# Nanobody variants against a flavodoxin family protein

The target is a flavodoxin family protein from Sutterellaceae.

Target sequence: MKITVLMGSPFMDGNNDKMVRAFIRGAQEAGHEVVRFNVTDMNIEPCTKDYFDKIAKNDGSADTDDMKKILSSILESSVVVFSTPLYYYGMTAQLKAVLDHFNSKRELLMKKPIAAILLANCGGSAPWSMNGIVIHFDCICRFLHWRDGGHALAYGLAEHSIESTGALDQAYQLGLNAAAQVR

Starting nanobody, numbered sequentially along the chain: QVQLQESGGGLVQAGGSLRLSCAASGNTFDILLMGWYRQAPGKERELVASIDSDGYTNYADSVKGRFTISRDNAKNTVYLQMNSLKPEDTAVYYCAAPTLARASGGSGIFKTKAYWGQGTQVTVSS

Every structure described here, and every gain, loss or neutral effect, is a computational estimate rather than a measurement.

## CDR2 and the middle of CDR3

Together, I51R, G105L and G108S likely disfavor complex formation relative to the starting design, which remains the baseline. In that design, binder I51 only grazes target R25, while the CDR3 glycines bind through their backbones, G105 to target K69 and G108 to the backbone of target N38. The variant has no dependable modelled pose. Glycine permits conformations that other residues adopt poorly, so replacing it may distort the loop, although the new arginine could equally be responsible.

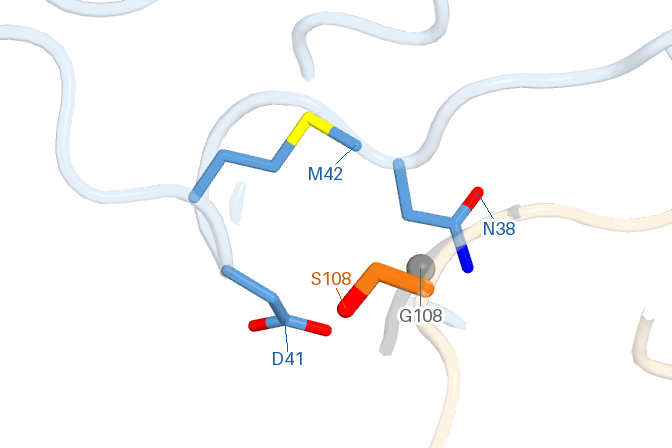
Binder change G108S near target N38, D41 and M42, with the old side chain in gray, the new one in orange and target residues in blue. Only one of the repeated predictions is pictured each time, with dashes for its possible hydrogen bonds; only those that persist from model to model count as bonds in the text.

The predicted status of Y56R is improved affinity over the baseline. Binder Y56, in CDR2, lies against target R25 and forms a backbone hydrogen bond with it. Arginine keeps that bond, gives up the packing and places a positive charge near another. Such proximity is normally unfavorable, so these contacts do not explain the gain. Y56R is carried into the baseline.

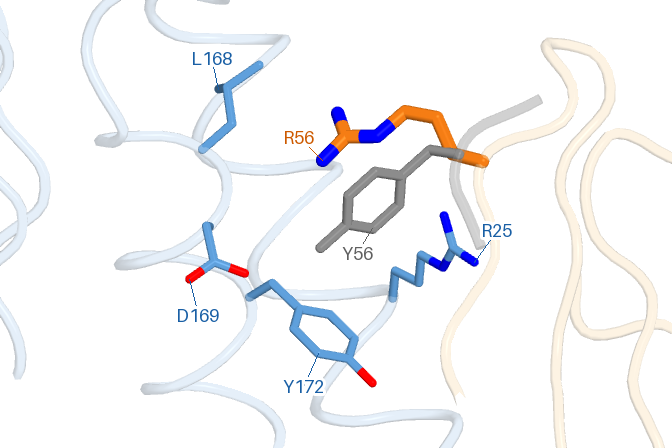
Binder change Y56R with target R25, L168, D169 and Y172.

One would expect the variant carrying R56W, G105I and F110M to bind the target more weakly than the baseline. It removes the newly adopted arginine and puts a branched side chain on the residue whose backbone meets target K69. It also replaces binder F110, which rests against target N38 and pairs its backbone with target R36. No reliable pose emerges, and no single change can be blamed. The baseline is unchanged.

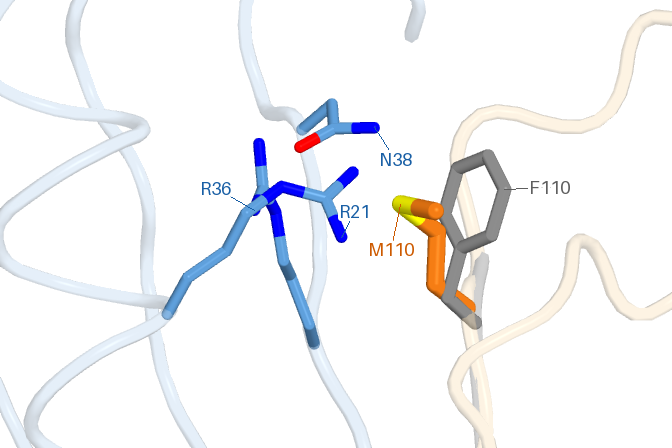
Binder change F110M with target R21, R36 and N38.

K111Q likely disfavors complex formation strongly. Binder K111, in CDR3, lies across V35 on a target β-strand, and with glutamine in its place the complex cannot be modelled with confidence. Lysine's long aliphatic stem may cover the valine better than a shorter, amide-tipped side chain does. The lost charge could also matter, though the baseline shows no salt bridge here. K111 is kept.

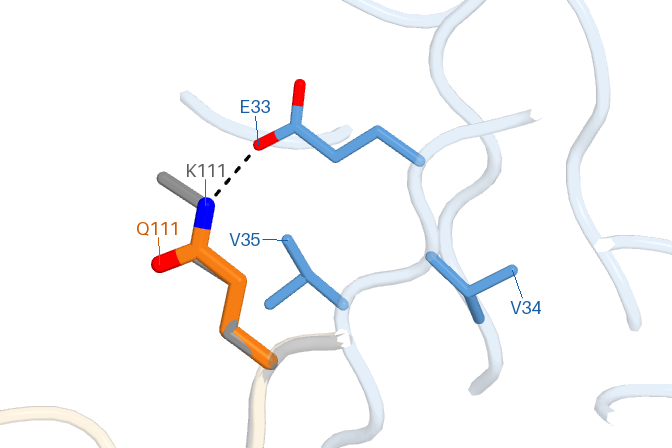
Binder change K111Q beside target E33, V34 and V35.

## CDR3 at target Q28 and F37

For P98G, the predicted status is affinity greatly improved over the baseline. Binder P98, near the start of CDR3, presses against Q28 on a target helix. Glycine scarcely reaches that residue, but binder L32 in CDR1 gains packing with target I24. Removing the rigid proline ring may let the loops settle more closely around the helix, which would make the benefit indirect. P98G joins Y56R in the baseline.

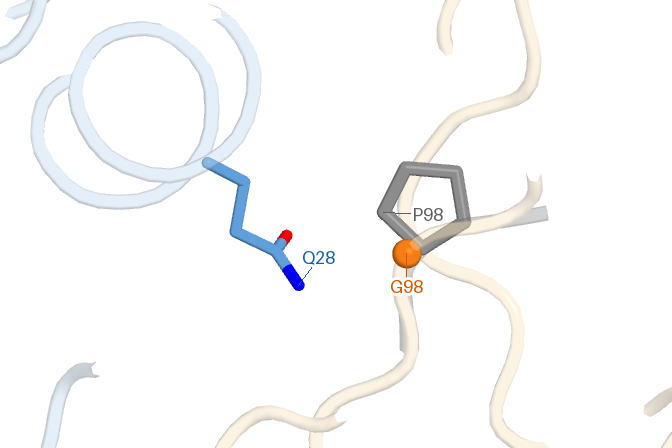
Binder change P98G next to target Q28.

The combination of I109A, F110D and T112I would be expected to bind far more weakly than the baseline. These binder positions run alongside the target strand. I109 nestles against target F37 and M42, and F110 pairs with the backbone of target R36. T112 contacts target Q28 and V34 and hydrogen-bonds to the V34 backbone through both its main chain and its side chain. The changes shrink a hydrophobic anchor, exchange a ring for a charge and remove a hydroxyl. Any of these could account for the lack of a credible pose, and none is retained.

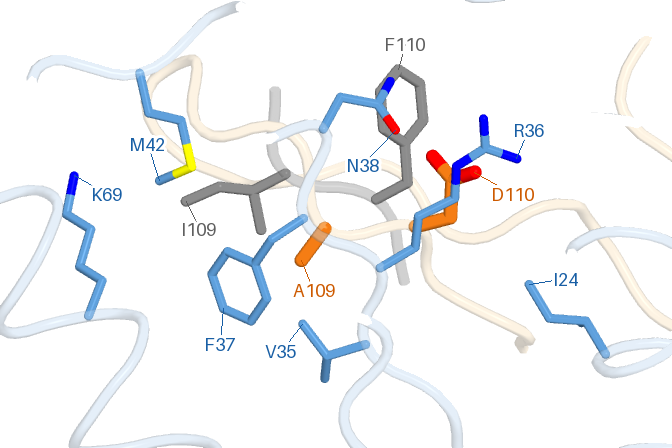
Binder changes I109A and F110D, laid onto the baseline pose, with target I24, V35, R36, F37, N38, M42 and K69.

On its own, I109D likely disfavors complex formation by a wide margin. The isoleucine's contact with target F37 and M42 is nonpolar, and the aspartate variant yields no trustworthy pose. A carboxylate is costly to strip of water, and neither of these target side chains offers a compensating charge. The result suggests that position 109 needs hydrophobic character, and the baseline keeps I109.

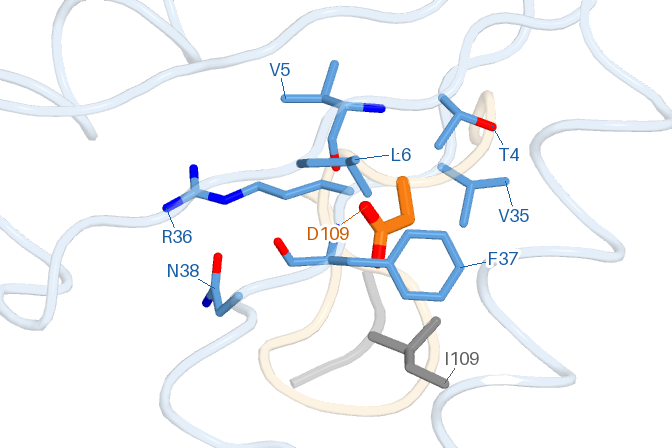
Binder change I109D, laid onto the baseline pose, with target T4, V5, L6, V35, R36, F37 and N38.

## CDR2 around target R25

With D52L, predicted affinity is diminished versus the baseline. Binder D52 both contacts target R25 and forms a salt bridge with it. Leucine still lies against R25 and also reaches target Y172, but it cannot pair with the charge. Elsewhere, binder R56 gains a salt bridge with target D169 and binder N58 gains packing with target E29. These additions apparently fail to make up for the loss of a polar partner for R25, so D52 stays.

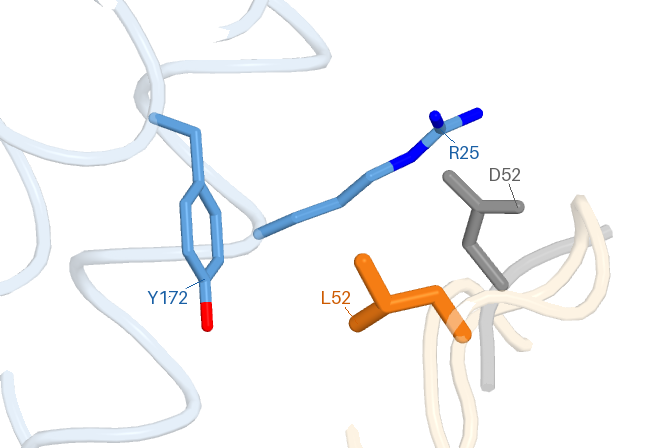
Binder change D52L with target R25 and Y172.

One would expect the T57A variant to bind about as tightly as the baseline. Binder T57 makes only glancing contact with target R25, and alanine does the same. The threonine hydroxyl therefore seems to contribute little to the interface. The change is not carried forward.

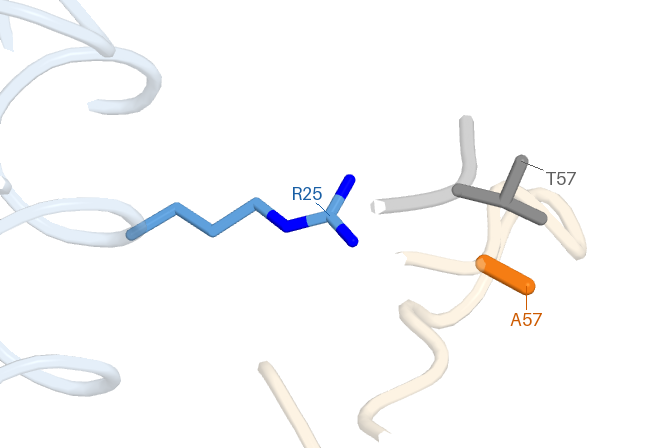
Binder change T57A near target R25.

Taken together, T57D, G108H and K113T likely disfavor complex formation severely. In the baseline, binder T57 and K113 only brush target R25 and Q28, respectively, whereas G108 pairs with the backbone of target N38. The variant's placement on the target is uncertain. A bulky histidine at the glycine position is a plausible cause, consistent with the earlier variant containing G108S, but neither variant isolates that position. The baseline stands.

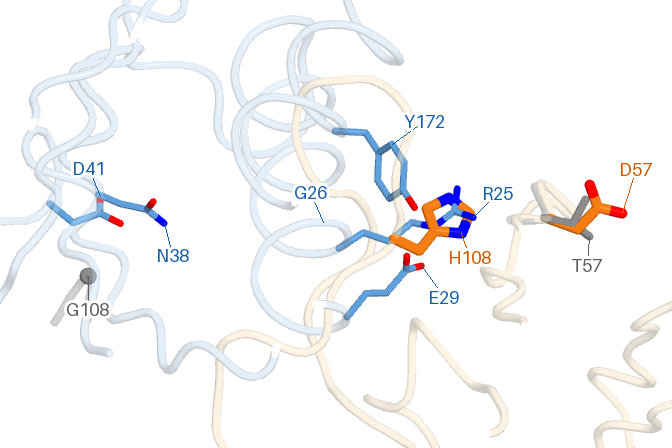
Binder changes G108H and T57D, laid onto the baseline pose, with target R25, G26, E29, N38, D41 and Y172.

## Binder position 98 and other loop sites

The predicted status of N58Q, G98E and S107G in combination is sharply diminished affinity. Binder N58 hydrogen-bonds to target E29 and Y172 and also lies against the tyrosine. Binder G98 is at the edge of contact with target Q28, as is S107 with target D41 and M42. Lengthening the amide at 58 could misalign its hydrogen bonds, and glutamate adds bulk and charge at 98. Without a well-defined pose these possibilities cannot be separated, and all three changes are dropped.

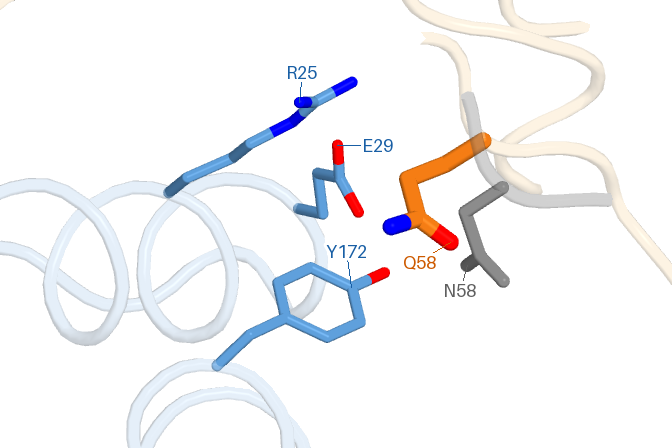
Binder change N58Q with target R25, E29 and Y172.

G98D alone would be expected to bind much more weakly than the baseline. Glycine hardly contacts target Q28, yet aspartate in its place leaves no convincing model of the complex. Read alongside P98G, this suggests that the position benefits from glycine's small size or backbone freedom, and the added charge may be a further penalty. G98 is retained.

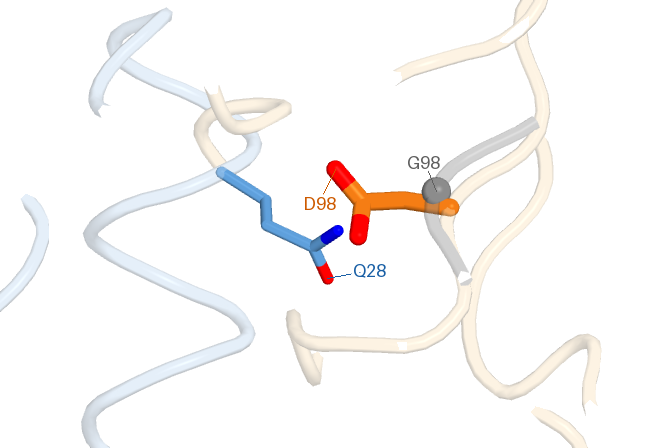
Binder change G98D, laid onto the baseline pose, next to target Q28.

The set G98S, I109D and K113Y likely disfavors complex formation heavily. Binder G98 and K113 both sit at the fringe of target Q28, while I109 supplies the nonpolar contact with target F37 and M42. The pose is again unresolved. Because I109D alone produces a large predicted loss, this variant says little about serine at 98 or tyrosine at 113. The baseline does not change.

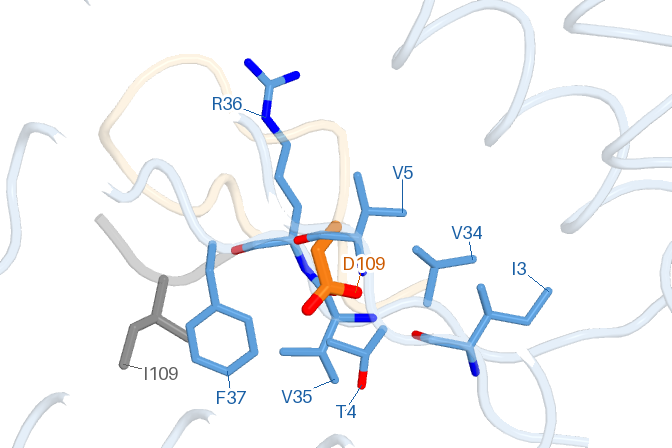
Binder change I109D, laid onto the baseline pose, with target I3, T4, V5, V34, V35, R36 and F37.

## CDR1 and CDR2 along the target helix

Under D52Q, predicted affinity is essentially retained from the baseline. Glutamine preserves the packing with target R25 and replaces the salt bridge with a hydrogen bond. Binder D54 now forms a salt bridge with R25, and binder L33 gains contact with target E29. Comparison with D52L suggests that a neutral residue can serve at 52 if it is polar, perhaps helped by the neighboring aspartate. With no clear gain, D52 remains.

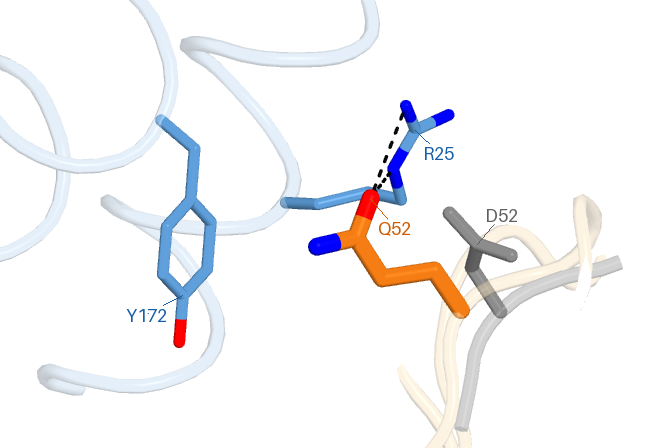
Binder change D52Q with target R25 and Y172.

One would expect the L33I variant to bind the target roughly as tightly as the baseline. Binder L33, in CDR1, lies against target R25 and Q28, whereas isoleucine contacts R25 and E29. The two isomers appear to cover neighboring parts of the helix about equally well. The baseline keeps leucine.

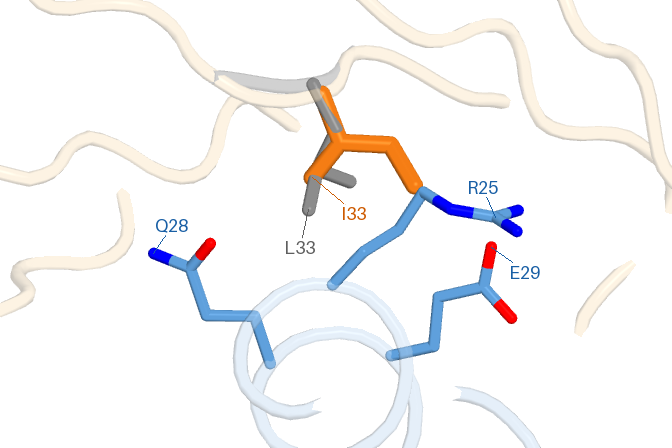
Binder change L33I with target R25, Q28 and E29.

Jointly, L32W, S53T and F110Y likely favor complex formation. Binder L32 contacts target R21 and I24. Tryptophan keeps these contacts, extends to target R25 and hydrogen-bonds to target Q28, as suits a broad ring with its own NH donor. Neither serine nor threonine at 53 engages the target steadily. Binder Y110 keeps the backbone pairing with target R36 but loses the packing with target N38.

Elsewhere, binder S50 gains a hydrogen bond to target R25, and the K113 backbone gains one to target Q28. The backbone bond from binder T99 to Q28 disappears, as does the contact of binder L100 with target I24. Tryptophan is the most evident source of new contacts, but no variant isolates its effect. All three changes enter the baseline.

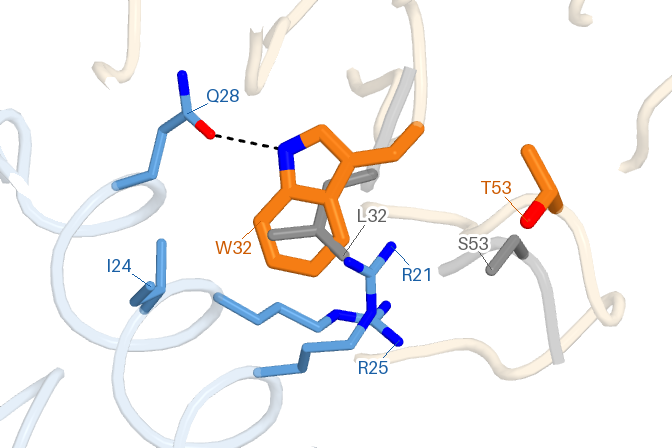
Binder changes L32W and S53T with target R21, I24, R25 and Q28.

## What the target asks of a binder

The best design overall carries L32W, S53T, Y56R, P98G and F110Y. Its interface is modelled with confidence, and it is predicted to bind far better than the starting nanobody.

Final sequence: QVQLQESGGGLVQAGGSLRLSCAASGNTFDIWLMGWYRQAPGKERELVASIDTDGRTNYADSVKGRFTISRDNAKNTVYLQMNSLKPEDTAVYYCAAGTLARASGGSGIYKTKAYWGQGTQVTVSS

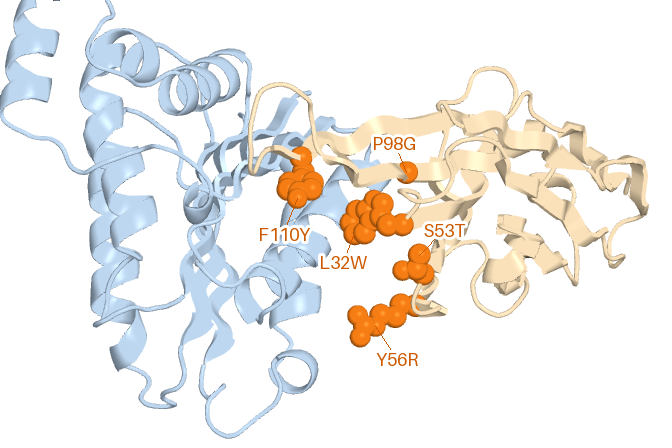
The final complex, with the target in pale blue, the binder in pale orange and side chains that differ from the start as orange spheres.

The predictions favor a binder that grips both the target helix spanning R21 to E29 and the strand spanning V34 to N38. At the helix, they favor aspartate or glutamine at binder 52 to meet target R25, and leucine or isoleucine at 33. Arginine is preferred to tyrosine at 56, for reasons the contacts leave unclear. Tryptophan at 32 is supported as part of a combined change. The polar side chains of binder S50 and N58 hydrogen-bond to target E29, with framework Y37 and L47 alongside, and N58 also engages target Y172.

Along the strand, the modelled interface rests on backbone pairing by binder residues 108, 110 and 112. The predictions favor hydrophobic I109 against target F37 and M42, and lysine at 111 over target V35. The better designs also keep an aromatic ring at 110, threonine at 112 and glycines at 105 and 108, although these positions are changed only in combinations. Glycine at 98 gives the largest predicted improvement despite having almost no contact of its own.

The clearest changes to avoid, on these predictions, are aspartate at binder 98 or 109, glutamine at 111, and leucine in place of the polar residue at 52.